Engineer: The target is an ESAT-6-like protein from Lachnospiraceae, possibly a single domain of it.

Target sequence: MATIKVDSTAIREKAATFDSIATNIENYTEEIEREIQGMKSVWEGDAAESSVAKFENFKRAFAERKETIRNYAQFLRNAAEAYDNSERNIQNGANE

Starting minibinder: SIDEVFDEFERAVRESGGDGSDLLAIVDRLRRLLDRIRAELRALAPLTDDDDDDGPPSPATRAQAALLDRWFDEFLTVLIDALRRAAR

Predicted complex (target, then binder):
């Protein structure tokens, strides 16, 4: 598909949106953990321990999702750079 | 039903007889943080190839949202039980 028009600015904006989503999920999850730690005075018993363990599973699932989102953002940035380089080479050839 | 559990939690705090305003504020912040994660998961759905456009969120996104809902319900249930034990 060497000749299709590509809007690399829109691709980079999409990548930034993915990074923002990953950062927000990470920050909100860490805030939740801090609030849980602050409530330890009423957080006791086997049911409380089970709920904390389930929160660790939640954290792991979102950490894996965060990494996937950031990798896709980097892929989009690499694609936008490749298109910009290809566009520059075509323009230079046309000027000669 | 998460709203019903939250309403029950508010009632339990008031019935405990102590100054529960800090505890209510913490749980309200947790509720808002969970809602913000839900919103991020919804915003993600139209941006990925594993969701076919404007349809409902992908199965993976729905599973993460359900995990979040279940955890919060269990969390509030534990707090309600703890408050009732402290009120004795």
């Amino acid at each position: 598909m060497a000749t299709i028009k590509v809007d690399s600015t829109a691709i980079r904006e999409k990548a930034a949106t993915f990074d923002s989503i990953a950062t927000n999920i990470e920050n909100y999850t860490e805030e939740i953990e801090r609030e849980i730690q602050g409530m330890k005075s009423v957080w006791e018993g086997d049911a409380a321990e089970s709920s904390v363990a389930k929160f660790e599973n939640f954290k792991r699932a979102f950490a894996e999702r965060k990494e996937t989102i950031r990798n896709y953002a980097q892929f989009l940035r690499n694609a936008a750079e490749a298109y910009d380089n290809s566009e520059r080479n075509i323009q230079n050839g046309a000027n000669e | 039903s998460i709203d019903e559990v939250f309403d029950e939690f508010e009632r339990a705090v008031r019935e405990s007889g102590g100054d529960g305003s800090d505890l209510l504020a913490i749980v309200d912040r947790l509720r808002r943080l969970l809602d913000r994660i839900r919103a991020e998961l919804r915003a993600l759905a139209p941006l990925t190839d594993d969701d076919d456009d404007d349809g409902p969120p992908s199965p993976a996104t729905r599973a993460q949202a359900a995990l979040l809902d279940r955890w919060f319900d269990e969390f509030l249930t534990v707090l309600i039980d703890a408050l009732r034990r402290a009120a004795r």

Analyst: Every structure and binding effect discussed here is computed, not measured.

Engineer: What is the expected binding outcome of p.Leu44Glu?

Analyst: Probably diminished binding. Leu44, in the binder's second helix, rests against the target's Phe18, Arg65 and Ile69. Glutamate forms a salt bridge with Arg65, but the binder's nearby Leu47 and Thr48 lose contacts. The bridge may not repay the cost of putting a charge among hydrophobic side chains.

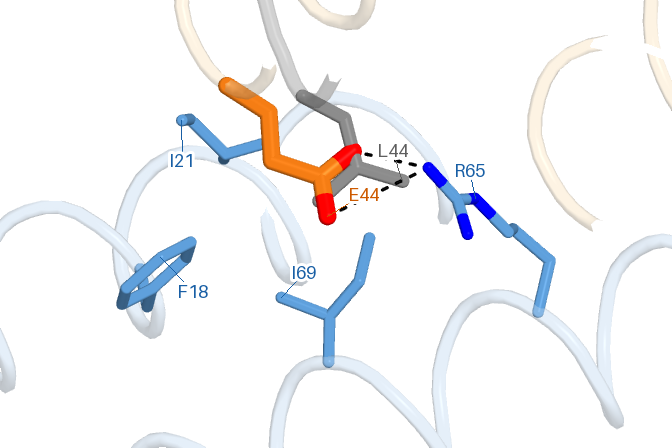
The change p.Leu44Glu beside target Phe18, Ile21, Arg65 and Ile69, with the old side chain gray, the new one orange and target residues blue. Dashes in these pictures mark polar contacts in a single prediction; the text counts only contacts that most of the models share.

Engineer: How does p.Asp49Tyr affect recognition of the target?

Analyst: Predicted recognition suffers badly. Neither residue at this second-helix position keeps steady contact with the target. Elsewhere, the binder loses contacts with target Phe58 and Phe62 and gains others with Ile36 and Trp43, but nothing local explains the drop.

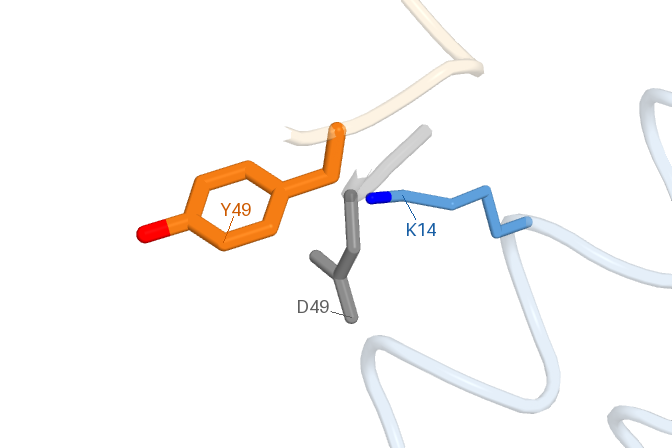
The change p.Asp49Tyr with target Lys14, the old binder laid onto the new pose.

Engineer: Predict the consequence of p.Leu44Tyr for target engagement.

Analyst: Probably much weaker engagement. No reliable bound arrangement emerges, so tyrosine's contacts are unknown. Its rigid ring and hydroxyl may fit poorly where leucine meets the target's Phe18 and Ile69.

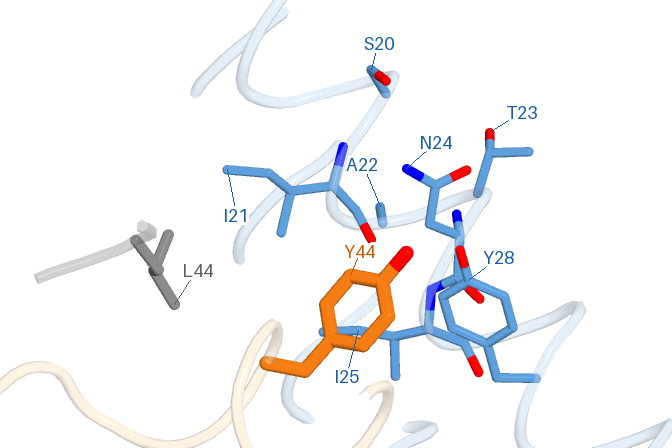
The p.Leu44Tyr variant laid onto the earlier pose, near target Ile21, Asn24, Ile25 and Tyr28.

Engineer: What should p.Leu33Met do to binding?

Analyst: Probably diminish it greatly. Leu33, in the second helix, lies against the target's Tyr28, Glu31 and Ile32, and with methionine the complex cannot be modelled dependably. Both side chains are hydrophobic, so leucine's branched shape may matter.

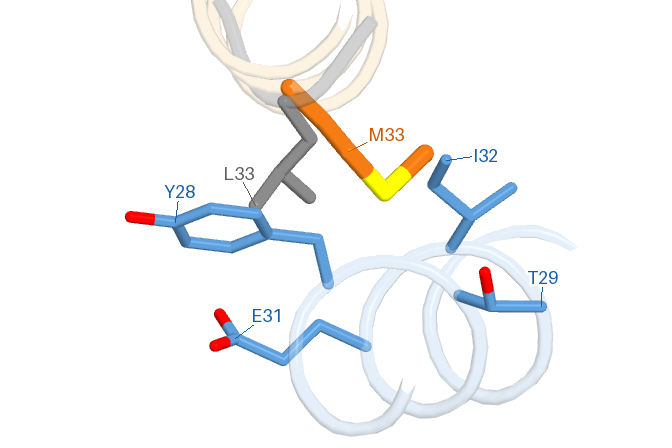
The p.Leu33Met variant laid onto the earlier pose, near target Tyr28, Glu31 and Ile32.

Engineer: Help me understand recognition with p.Leu23Phe + p.Leu44Ala + p.Leu68Phe + p.Leu79Ile.

Analyst: It is predicted to suffer greatly. Phe23 extends from target Met39 to Val42 and Trp43, but Ala44 keeps only Phe18. In the binder's third helix, Phe68 trades target Phe58 for Phe62, and Ile79 loses Trp43. Thinner packing could contribute, though no change can be singled out.

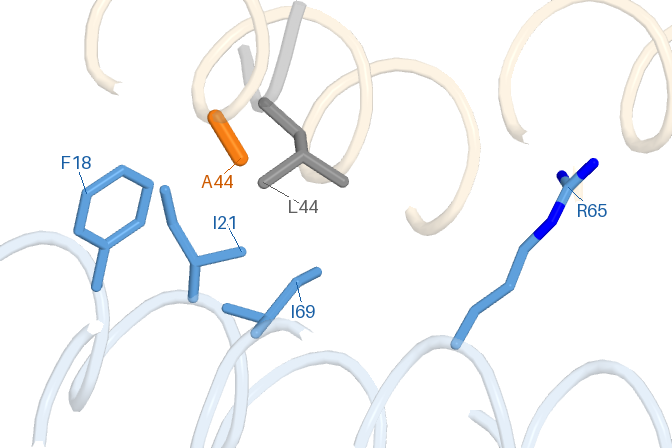
The change p.Leu44Ala with target Phe18, Ile21, Arg65 and Ile69.

Engineer: Predict engagement after p.Leu83Val.

Analyst: Probably stronger engagement, and this design becomes the current lead. Neither side chain, late in the third helix, touches the target steadily. Binder Leu41 gains target Ile25 while binder Ile37 loses Phe62, which leaves the improvement unexplained.

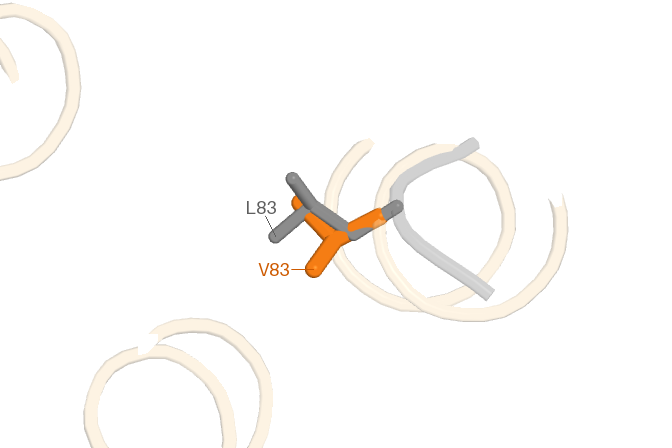
The change p.Leu83Val, the old binder laid onto the new pose, with no target residue close enough to draw.

Engineer: What binding outcome do you expect from p.Glu40Arg + p.Leu68Ser + p.Trp71Tyr + p.Phe75Tyr?

Analyst: Probably far poorer binding than the current lead. Arg40 lacks glutamate's hydrogen bond to target Asn24, and Ser68 gives up Phe58. The binder shifts: Tyr71 leaves the target's Ile36, Lys54 and Phe55, Tyr75 leaves Met39 and Trp43, and both meet Phe58. Making several hydrophobic positions more polar may unseat the helix, but the effects cannot be separated.

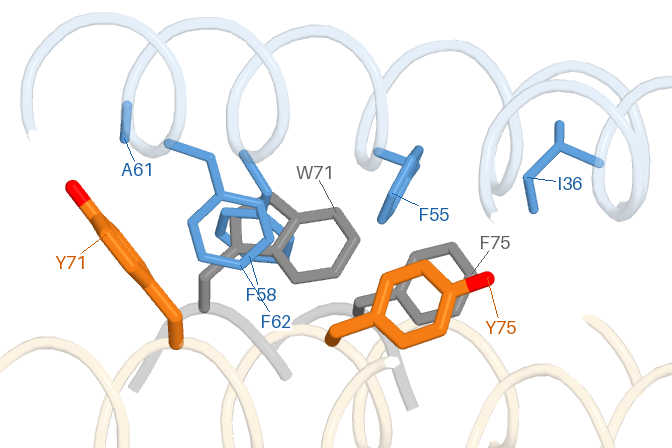
The changes p.Trp71Tyr + p.Phe75Tyr with target Ile36, Phe55, Phe58 and Phe62, the old binder laid onto the new pose.

Engineer: I wonder how p.Gln64Met affects recognition.

Analyst: Predicted recognition improves, making this the current lead. Gln64, in the third helix, touches the target's Phe62 and Arg65. Methionine keeps both and reaches Ile25 and Lys66, while the binder's Pro56 and Pro57 gain target Tyr72. Hydrogen bonds from binder Thr61 and Trp71 disappear. A flexible, nonpolar chain seems to suit this mix of hydrophobic residues and the carbon stems of basic ones.

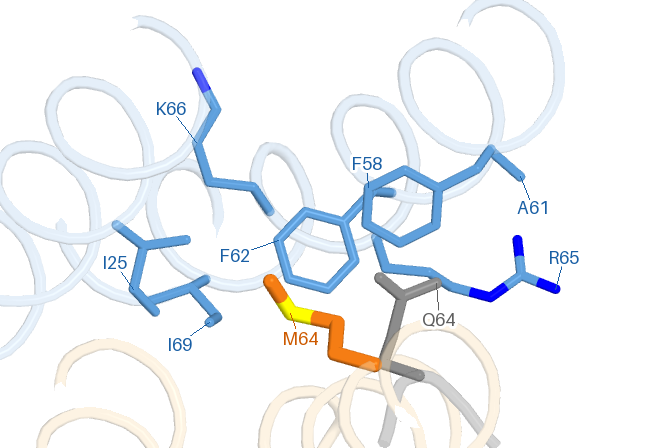
The change p.Gln64Met with target Ile25, Phe62, Arg65 and Lys66.

Engineer: Predict the consequence of p.Arg29Glu + p.Leu30Ile + p.Leu44Lys + p.Ala60Ser.

Analyst: Probably much weaker engagement, with no trustworthy placement of the binder. In the current lead, Arg29 forms a salt bridge with target Glu35, Leu30 meets Ile32 and Glu35, and Ala60 touches Thr68. Glu29 could repel Glu35, and Lys44 would bring charge to a hydrophobic patch. Neither explanation is tested alone.

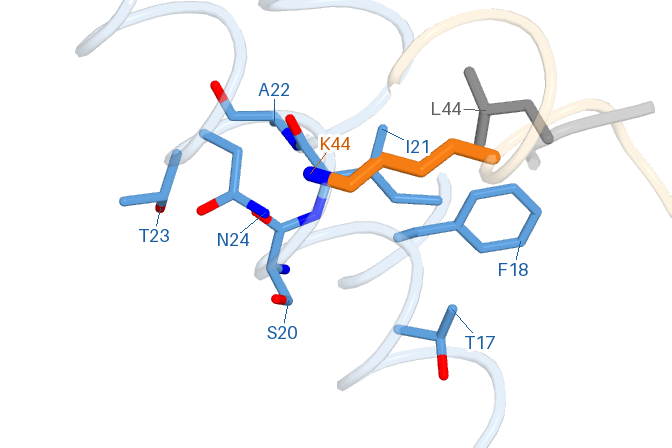
The variant containing p.Leu44Lys laid onto the earlier pose, near target Thr17, Phe18 and Ile21.

Engineer: What is the expected outcome of p.Gly20Ala + p.Leu30Val + p.Val78Thr + p.Ala82Ser?

Analyst: Probably improved binding, so all of them enter the current lead. Ala20, in a loop, touches target Trp43 where glycine had no steady contact. Val30 keeps leucine's partners, Ile32 and Glu35. Thr78 trades Trp43 for Ala47, and Ser82 replaces alanine's nonpolar contact with a hydrogen bond to Trp43. The binder's Asp22 and Leu23 also gain contacts nearby. A closer fit around the target's Trp43 loop is plausible, but credit belongs to the set.

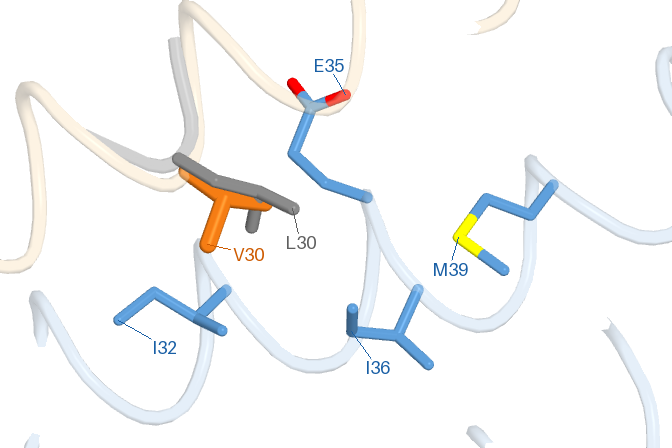
The change p.Leu30Val with target Ile32, Glu35, Ile36 and Met39.

Engineer: What does p.Asp53Ser mean for recognition?

Analyst: It looks essentially the same in the predictions, and the current lead stays. Neither residue at this binder loop position contacts the target steadily, so the charge seems dispensable.

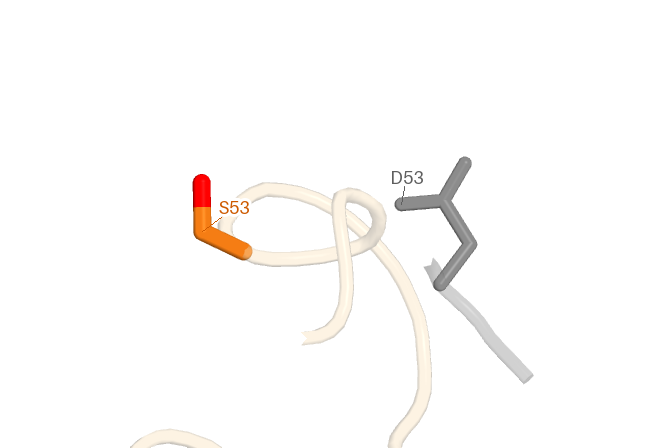
The change p.Asp53Ser, the old binder laid onto the new pose, with no target residue close enough to draw.

Engineer: Predict engagement with p.Ile37Leu + p.Glu40Met + p.Met64Glu + p.Val83Tyr.

Analyst: Probably far weaker. Leu37 adds target Phe58, and Met40 adds Ile21 and Tyr28 but forfeits the hydrogen bond to Asn24. Glu64 loses Ile25 and Lys66. Tyr83 only grazes Trp43, which valine now contacts in the current lead, and binder Ala20 and Leu23 lose that tryptophan. These losses may outweigh the added packing, though their shares are unknown.

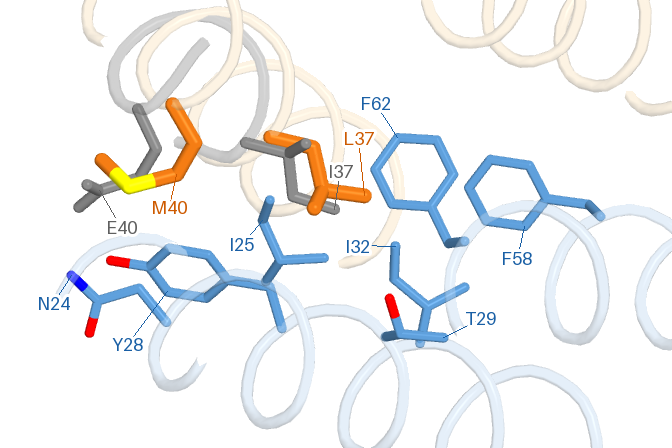
The changes p.Ile37Leu + p.Glu40Met with target Asn24, Ile25, Tyr28, Phe58 and Phe62.

Engineer: What do you expect from p.Leu44Val?

Analyst: Probably unchanged binding, so leucine stays. Valine keeps the target's Phe18 and Ile21 but loses Ile69. Since glutamate and tyrosine fare worse, the site seems to prefer a moderately sized aliphatic side chain, with some latitude in length.

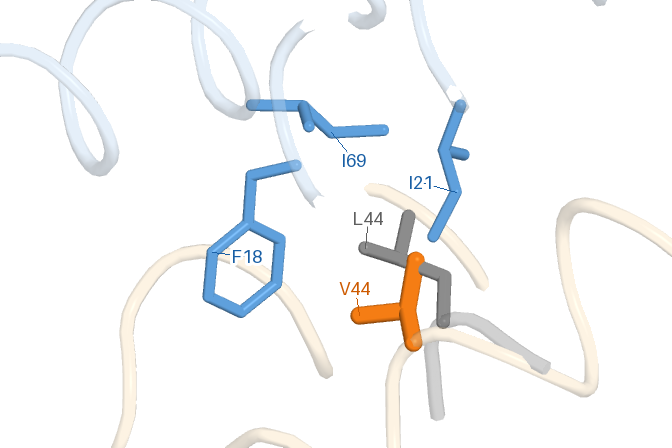
The change p.Leu44Val with target Phe18, Ile21 and Ile69.

Engineer: How is recognition affected by p.Leu68Ile?

Analyst: Predicted recognition is about the same, and the change is not kept. Both side chains lie against the target's Phe58 and Phe62, which apparently accept either branching pattern.

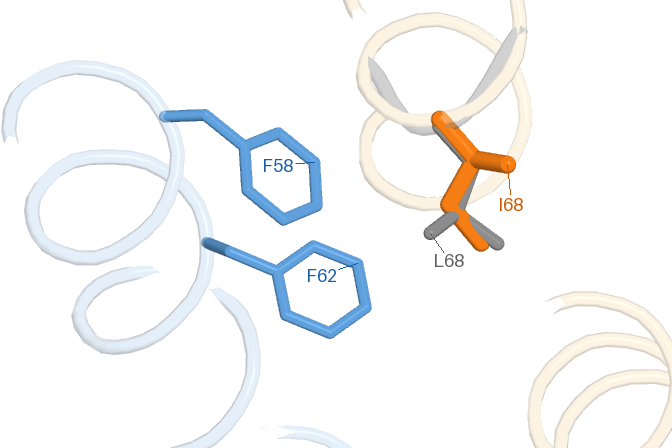
The change p.Leu68Ile with target Phe58 and Phe62.

Engineer: Predict the consequence of p.Leu44Phe + p.Asp51Trp + p.Trp71Met + p.Thr78Tyr.

Analyst: Probably much weaker engagement. Phe44 adds target Tyr72, the loop residue Trp51 newly reaches Phe18 and Leu76, and Tyr78 leaves Ala47 to hydrogen-bond with the backbone of Ser50. Met71, however, loses tryptophan's contacts with Ile36 and Phe55. That loss or the added bulk could be responsible; new contacts do not guarantee a better fit.

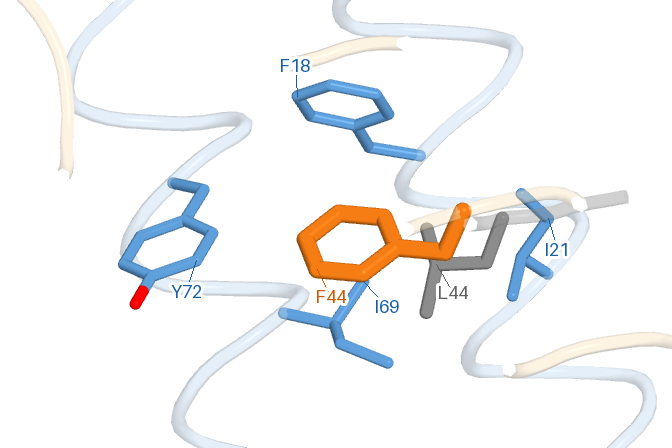
The change p.Leu44Phe with target Phe18, Ile21, Ile69 and Tyr72.

Engineer: What is the expected binding outcome of p.Pro57Leu?

Analyst: Probably unchanged binding, so proline remains. At the start of the third helix, leucine keeps proline's contacts with target Phe18 and Tyr72 and adds Thr68, while binder Ala60 loses Arg65. Either nonpolar residue seems adequate.

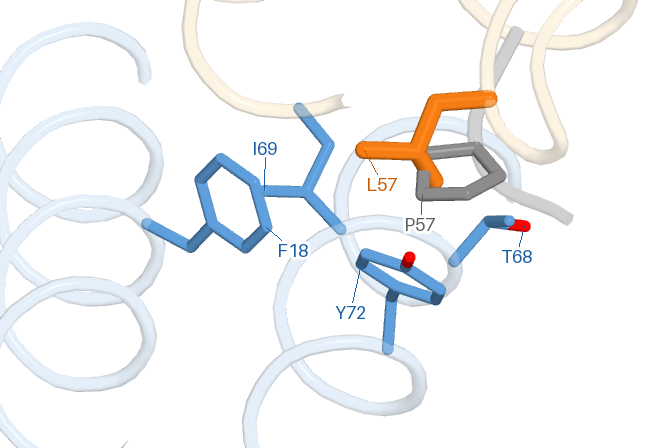
The change p.Pro57Leu with target Phe18, Thr68, Ile69 and Tyr72.

Engineer: I wonder what p.Met64His does to recognition.

Analyst: It is predicted to suffer, so methionine stays. Histidine keeps the target's Phe62 and Arg65 but loses Ile25 and Lys66, and the binder's prolines lose Tyr72. Glutamine and glutamate reach the same limited patch, suggesting that methionine's nonpolar length is what helps.

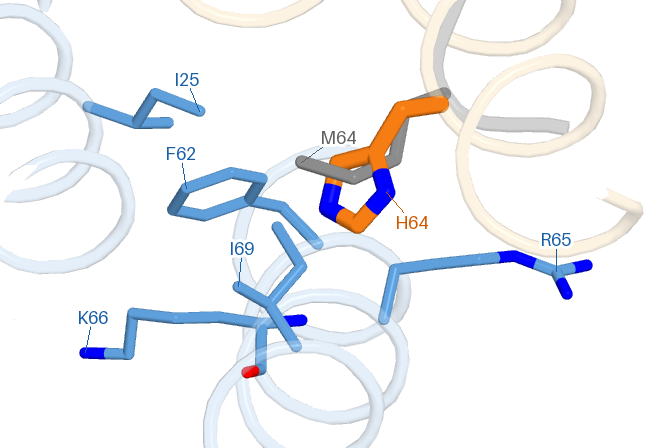
The change p.Met64His with target Ile25, Phe62, Arg65 and Lys66.

Engineer: Which design is best overall?

Analyst: The one carrying p.Gly20Ala + p.Leu30Val + p.Gln64Met + p.Val78Thr + p.Ala82Ser + p.Leu83Val. Its predicted binding is far better than the starting design's, and its interface is modelled with confidence.

Final sequence: SIDEVFDEFERAVRESGGDASDLLAIVDRVRRLLDRIRAELRALAPLTDDDDDDGPPSPATRAMAALLDRWFDEFLTTLIDSVRRAAR

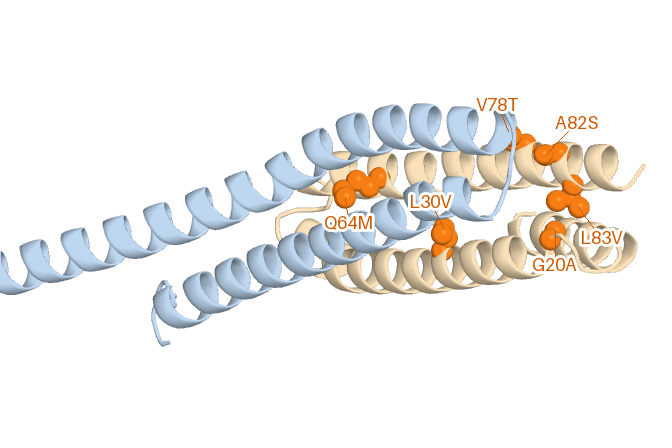
The final complex, with the target pale blue, the binder pale orange and side chains that differ from the start as orange spheres.

Engineer: What does this target want from a binder?

Analyst: The predictions favor a largely hydrophobic face on the binder's second and third helices. The clearest preferences are methionine at 64, spanning target Ile25 and Phe62; leucine or valine at 44, against Phe18 and Ile21; and leucine at 33, against Ile32. Position 68 accepts leucine or isoleucine against the target's Phe58 and Phe62.

Other features are supported only by grouped changes. The binder's aromatic Trp71 and Phe75 cover target Ile36, Met39 and Phe55, while small residues, Ala20 and the hydrogen-bonding Ser82, flank target Trp43. Binder Arg29 pairs with target Glu35, and binder Glu40 with target Asn24.

The predictions argue against charge or aromatic bulk at 44, polar residues at 64, methionine at 33 and tyrosine at 49. They also favor caution at positions without steady target contact, since changes at 49 and 83 move predicted binding in opposite directions.